# A helical minibinder against tRNA-specific adenosine deaminase

The starting design is a 92-residue helical minibinder that lays its first two helices across a patch of helix and strand on its target, tRNA-specific adenosine deaminase.

Target sequence: MAERTHFMELALVEARSAGERDEVPIGAVLVLDGRVIARSGNRTRELNDVTAHAEIAVIRMACEALGQERLPGADLYVTLEPCTMCAAAISFARIRRLYYGAQDPKGGAVESGVRFFSQPTCHHAPDVYSGLAESESAEILRQFFREKRLDD

Starting binder: GFSKKEIRRKILLKAIIHLNALAGIEGMKPEDDVEAYQLLQKALQVVKTDEEKMRKLVKKALKKVEKIEKKYKIKDEKDFKELIKLLKKLLK

The predicted pose of the binder on its target:
Amino acid sequence: MAERTHFMELALVEARSAGERDEVPIGAVLVLDGRVIARSGNRTRELNDVTAHAEIAVIRMACEALGQERLPGADLYVTLEPCTMCAAAISFARIRRLYYGAQDPKGGAVESGVRFFSQPTCHHAPDVYSGLAESESAEILRQFFREKRLDD
Amino acid sequence: GFSKKEIRRKILLKAIIHLNALAGIEGMKPEDDVEAYQLLQKALQVVKTDEEKMRKLVKKALKKVEKIEKKYKIKDEKDFKELIKLLKKLLK
Repeated sequence: MAERTHFMELALVEARSAGERDEVPIGAVLVLDGRVIARSGNRTRELNDVTAHAEIAVIRMACEALGQERLPGADLYVTLEPCTMCAAAISFARIRRLYYGAQDPKGGAVESGVRFFSQPTCHHAPDVYSGLAESESAEILRQFFREKRLDD
Repeated sequence: GFSKKEIRRKILLKAIIHLNALAGIEGMKPEDDVEAYQLLQKALQVVKTDEEKMRKLVKKALKKVEKIEKKYKIKDEKDFKELIKLLKKLLK
């Protein structure tokens, strides 16, 4: 329990760092065998790459570092409910457990929207745990978008 | 065979894994290694294109990692020892 809270705290640091870079403040941490392998925030503006969500970034970083195309046994911590694209990537990577913070009713695809892991074409689904650091994860996003409105 | 540039990239990737593992130790404040991590990520971006800039970033990261060691007394951690070894190898 304390270990999972710590990994989500690290994801929150990545989310705050992304916000400081004017990225949507979402952070992710990938853990394998109790060890953090990769961490990243959102990088879509940095890379001019619409697919460079925090989840995609950590999956790619971990795969490169380990020399593997899949990450069986890995746990993924992310501050916001994954979208359809990231849910599919999580399935292809064979992620064991997915922990996420805030719900995303508009863009989420895990417990909201299409619920990708329940679809007939999803051949691997992680165990899903929502609500870890939910309030703090949501507040970071609210503050980020509030500040953008004031700058208008 | 791998080029010197590819070998440096592999060493830096391994160093980043060890830094990430240290950040996961319970009791360490998550924000304390952010600067070292950001320096190594920037070094990774230039490891194949600008060896001088890569070395400057690695030197700065090494100093940050040594401060973390003093704060948390982690010199005997395997990941700390490997991290220092790899960072010093990049500076040779």

On binder helix 1, R9 and L13 meet target E64, I17 rests on target A65, and N20 hydrogen-bonds to target R39 and the backbone of target I37. Binder A23 and P30 sit against the target's first helix. From helix 2, D33 and Y37 engage target R39 and Q45 reaches target E46, while D79 on helix 4 pairs with target R35.

All structures and outcomes here are computed, and no affinity is measured. Each step mutates the parent sequence, meaning the best binder up to that point.

## Helix 1 and the loop after it

Step 1 combines L19K, A21G and G24A in helix 1. The original residues only graze the target: L19 at R39, A21 at R35 and V36, and G24 at H6, F7 and V36. Incorporating the three is predicted to reduce affinity sharply. K19 brings a positive charge near target R39, G21 makes no lasting contact, and binder A23 comes off target L10. Repulsion and a looser helix are both plausible, but the mutations cannot be separated.

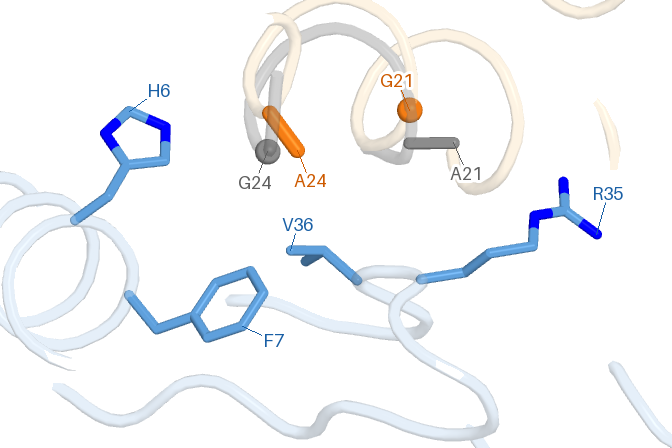
G24A and A21G beside target H6, F7, R35 and V36, with old side chains gray, new ones orange and target residues blue. The close-ups each come from a single predicted structure, whose polar contacts are dashed; the text follows the consensus of the predictions, so the two can differ.

Step 2 makes A21D alone, at that same light contact with target R35 and V36. In simulations of the complex, the variant is predicted to bind far less favorably than the parent sequence. No reliable pose emerges. Perhaps a carboxylate cannot fit so close to the target strand, even with an arginine nearby.

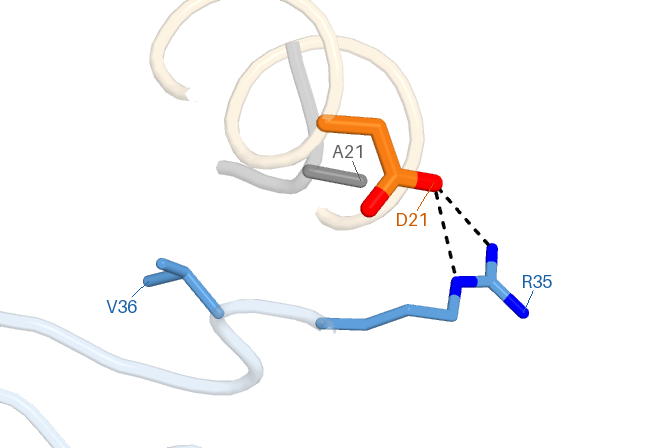
A21D with target R35 and V36.

Step 3, M28E, replaces a loop methionine that brushes target H6. The change seems to hurt predicted binding badly. E28 still brushes that histidine, and binder L13 even adds packing on target A65, so the contacts do not explain the loss.

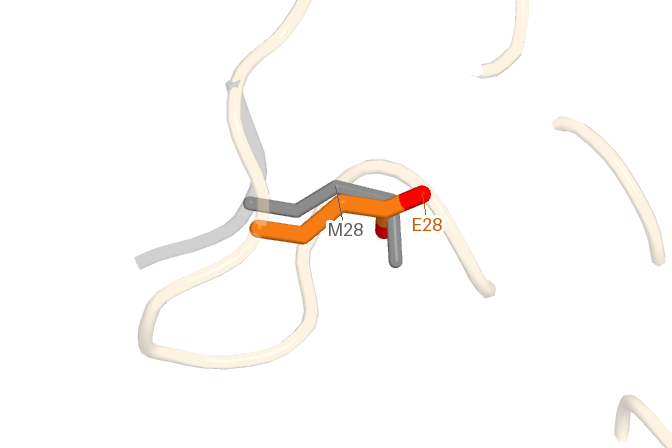
M28E, with no target residue close enough to draw.

Step 4, L19G, removes the leucine that skims target R39. This is expected to reduce affinity. Binder Q38 gains a hydrogen bond to target S17, but A23 again leaves target L10. Since glycine favors helices much less than leucine does, the cost may lie in the stability of helix 1.

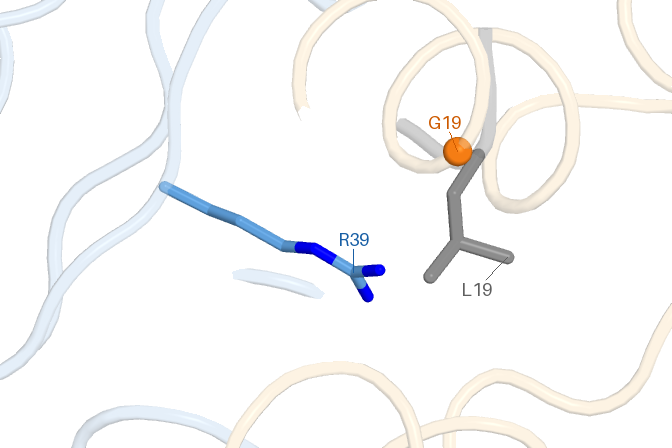
L19G with target R39.

Step 5 pairs L13R with H18K in helix 1, where L13 packs against target E64 and H18 lightly touches target R35. The modelled variant binds far less favorably than the parent sequence and has no dependable pose. Lost leucine packing or a lysine facing an arginine could be responsible.

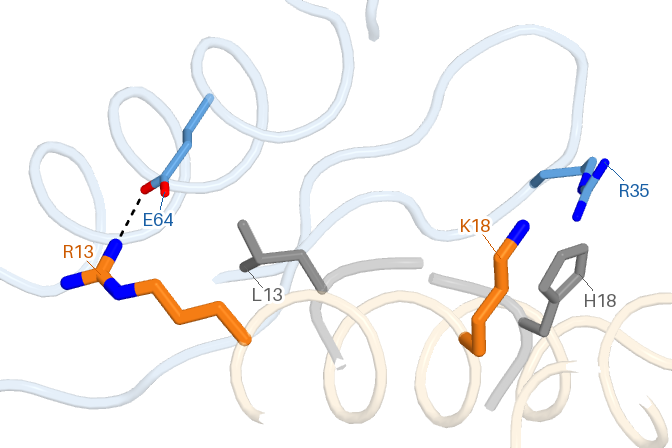
L13R and H18K with target R35 and E64.

Step 6 is I25L, at a loop residue in glancing contact with target H6. The change seems to help predicted binding, and it carries forward. The backbone of L25 now hydrogen-bonds to target H6, binder I17 packs on target I37, and binder A21 forms a backbone-to-backbone hydrogen bond with target V36. Removing the β-branch probably lets the loop and the end of helix 1 settle against the target.

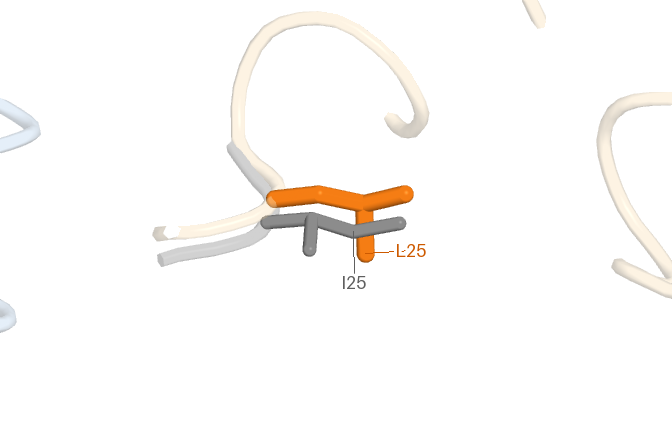
I25L, with no target residue near enough to be shown.

## The helices along the target's strand

Step 7 combines L19F, L25I and Q38E. In the parent sequence, L19 grazes target R39, L25 bonds to target H6, and Q38 on helix 2 grazes target S17. Incorporating these is predicted to cut affinity steeply. The backbone bonds to target H6 and V36 both disappear, as one might expect with isoleucine restored. E38 forms salt bridges with target R21 and R43 but also approaches target E14, and F19 adds no real contact. The blame may be shared.

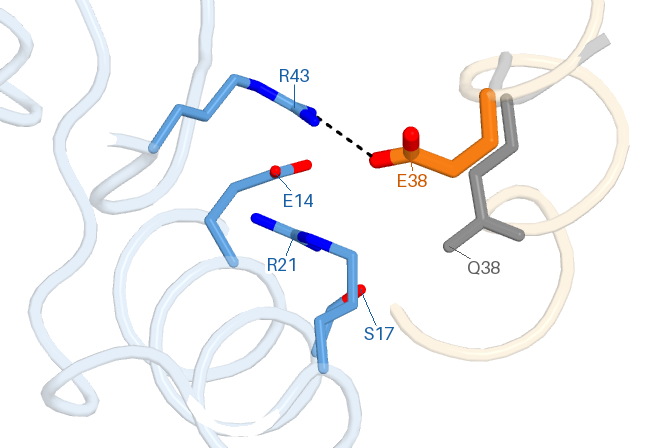
Q38E among target E14, S17, R21 and R43.

Step 8 makes L13N and Y37H. L13 packs on target E64 and A65, while Y37 lies against target R39 and hydrogen-bonds to its backbone. This variant is computed to bind much less favorably than the parent sequence. N13 hardly reaches the target, and H37 keeps the packing but loses the bond. Binder I17 and A21 also release target I37 and V36, suggesting that the shorter side chains loosen the whole face.

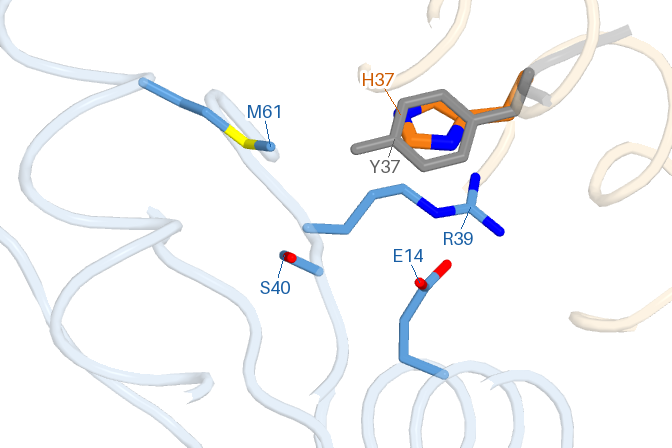
Y37H with target E14, R39, S40 and M61.

Step 9 brings I17M and K78E. I17 packs on target I37 and A65, and K78, on helix 4, has no stable target contact. The pair seems to help in the model, and both are kept. M17 packs on target I37, and binder K14 gains a hydrogen bond to the backbone of target A65. E78 stays clear of the target. The flexible methionine is the likelier cause, though neither mutation is tested alone.

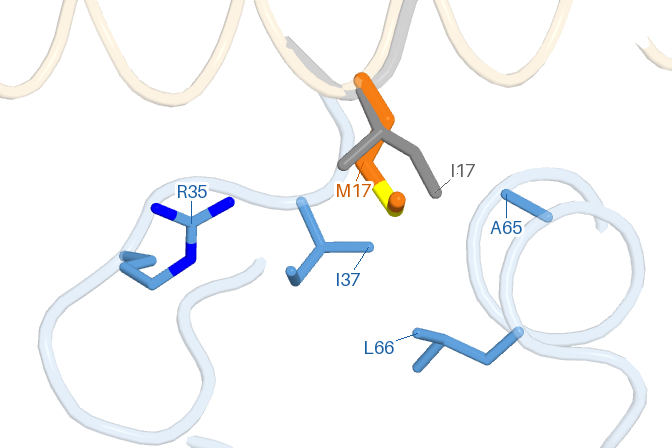
I17M with target R35, I37, A65 and L66.

Step 10, Q45E, alters the helix 2 glutamine that hydrogen-bonds to target E46. Incorporating it is predicted to leave affinity about the same, and the parent sequence stays. E45 gains a salt bridge with target R43 but sits near the like charge of target E46, and the two effects may cancel. The bond from binder K14 also drops out.

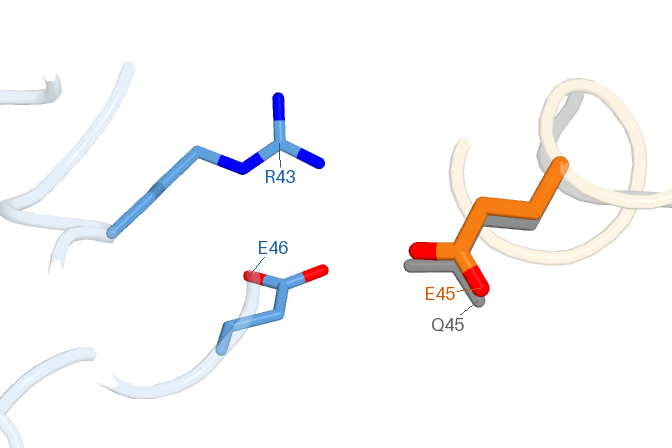
Q45E with target R43 and E46.

Step 11, Y37S, removes the ring that packs and hydrogen-bonds at target R39. The variant is predicted to bind less favorably than the parent sequence. Serine scarcely reaches the arginine, and added packing of binder P30 on target V13 and binder Q41 on target M61 does not compensate. Tyrosine probably suits this spot because its ring covers the arginine while it also bonds to the backbone.

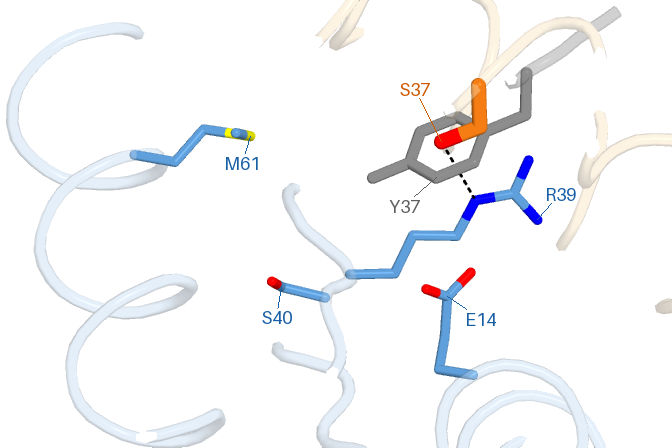
Y37S with target E14, R39, S40 and M61.

## The loop and its flanking helices

Step 12 combines H18K, L25V and P30R. In the current model, H18 and L25 only skim target R35 and H6, respectively, while P30 on helix 2 packs on target H6 and E9. The combination seems very damaging to predicted binding. Without a credible pose, any reason is a guess, but it returns a β-branch to the loop and replaces a compact proline with a long, charged side chain.

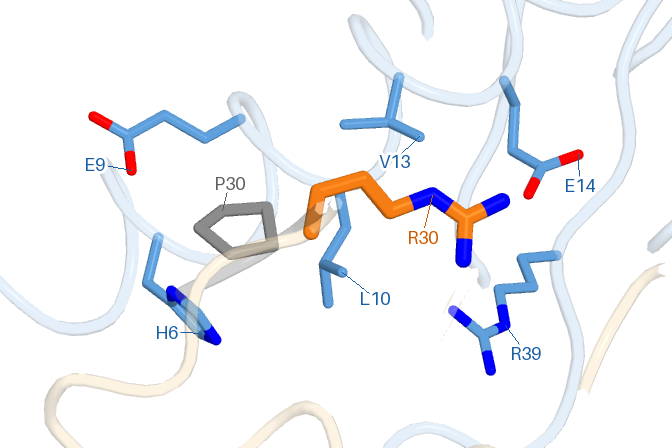
The P30R variant laid onto the earlier design's pose, with target H6, E9, L10, V13, E14 and R39.

Step 13, K14L, replaces the helix 1 lysine that hydrogen-bonds to the backbone of target A65. This is expected to make little difference to affinity, so it is not kept. L14 merely brushes that alanine, while binder E26 picks up a bond to the backbone of target E3. The lysine's bond appears dispensable.

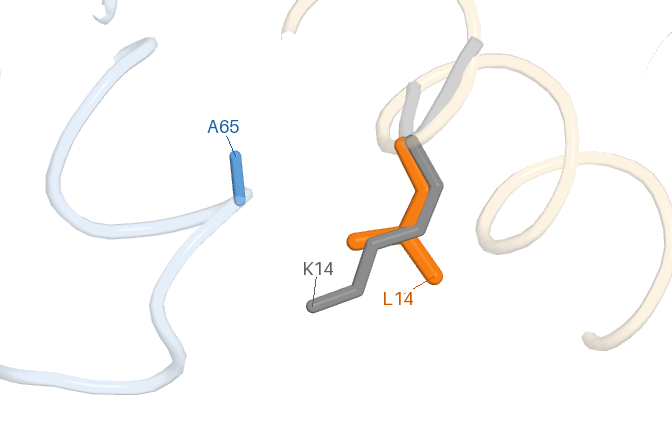
K14L with target A65.

Step 14 makes E26Q, M28V and D33T. In the loop, E26 grazes target A2 and E3 and M28 grazes target H6, while D33 forms a salt bridge with target R39. In simulations, the variant is predicted to bind more favorably, and it becomes the parent sequence. Q26 packs on target A2, V28 remains peripheral, T33 hydrogen-bonds to target R39, and binder P30 packs on target V13. Binder K14 and N20 lose their bonds to target A65 and R39, respectively. Removing a negative charge near target E3 may help, but no single mutation can be credited.

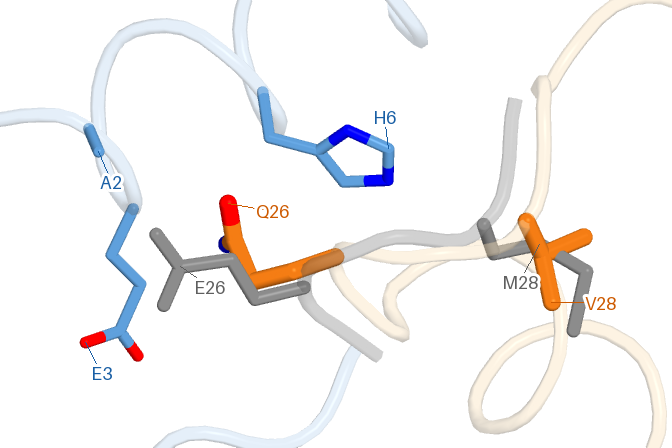
E26Q and M28V with target A2, E3 and H6.

Step 15 is N20H. The helix 1 asparagine packs on target V36, I37 and R39 and hydrogen-bonds to the backbone of target I37. The change seems to hurt greatly in the prediction. H20 adds packing on target A38 and a bond to target R39, and binder M17 reaches target L66, but the bond to the I37 backbone is gone. The small amide likely fits the strand edge in a way the ring cannot.

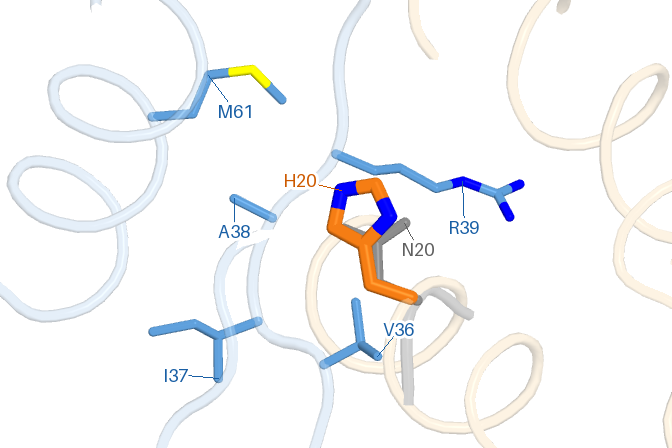
N20H with target V36, I37, A38, R39 and M61.

Step 16 combines P30I, Q38E and D79E. P30 packs on target H6, E9, L10 and V13, Q38 grazes target S17 and R21, and D79 pairs with target R35. Incorporating them is predicted to reduce affinity severely. I30 and E79 retain their partners, E38 still grazes target S17, and binder E31 loses its packing on target V13. These small differences hardly account for so large a drop.

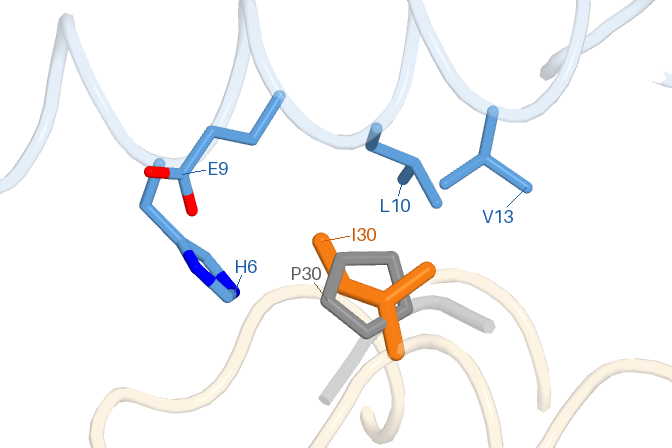
P30I with target H6, E9, L10 and V13.

## What the target wants from a binder

The best design comes from step 14 and carries I17M, I25L, E26Q, M28V, D33T and K78E. Its modelled interface is confident, and it is predicted to bind far better than the start.

Final binder: GFSKKEIRRKILLKAIMHLNALAGLQGVKPEDTVEAYQLLQKALQVVKTDEEKMRKLVKKALKKVEKIEKKYKIKDEEDFKELIKLLKKLLK

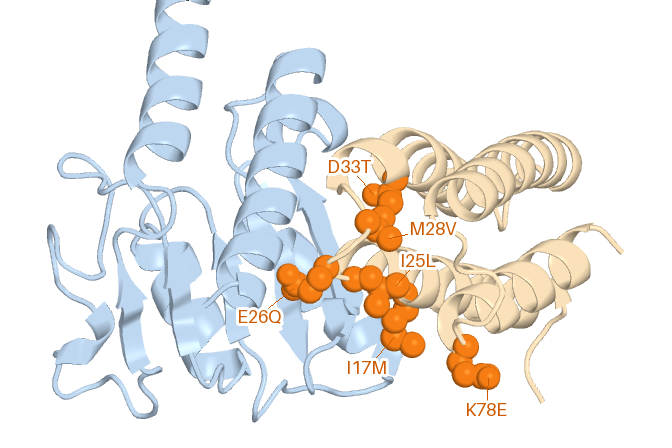
The final complex, with the target pale blue, the binder pale orange and the mutated side chains as orange spheres.

Along the target's strand from V36 to R39, the predictions favor a close fit with hydrogen bonds to the backbone. On the binder, that means asparagine at 20, a small alanine at 21 and tyrosine at 37. Hydrophobic L13 and M17 pack alongside, and a neutral threonine at 33 can serve target R39. Binder R9 and D79 maintain salt bridges with target E64 and R35.

Against the target's first helix, the favored binder has leucine at 25, uncharged residues at 26 and 28, and A23 and P30 providing packing, although the evidence for 26 and 30 comes only from combined mutations. Binder positions 14 and 45 tolerate the substitutions tried.

The predictions argue against acids at binder positions 21 and 28, glycine at 19, histidine at 20, a short side chain at 37 and β-branching at 25. Extra contacts or salt bridges alone do not ensure better predicted binding, particularly when backbone hydrogen bonds are lost along the way.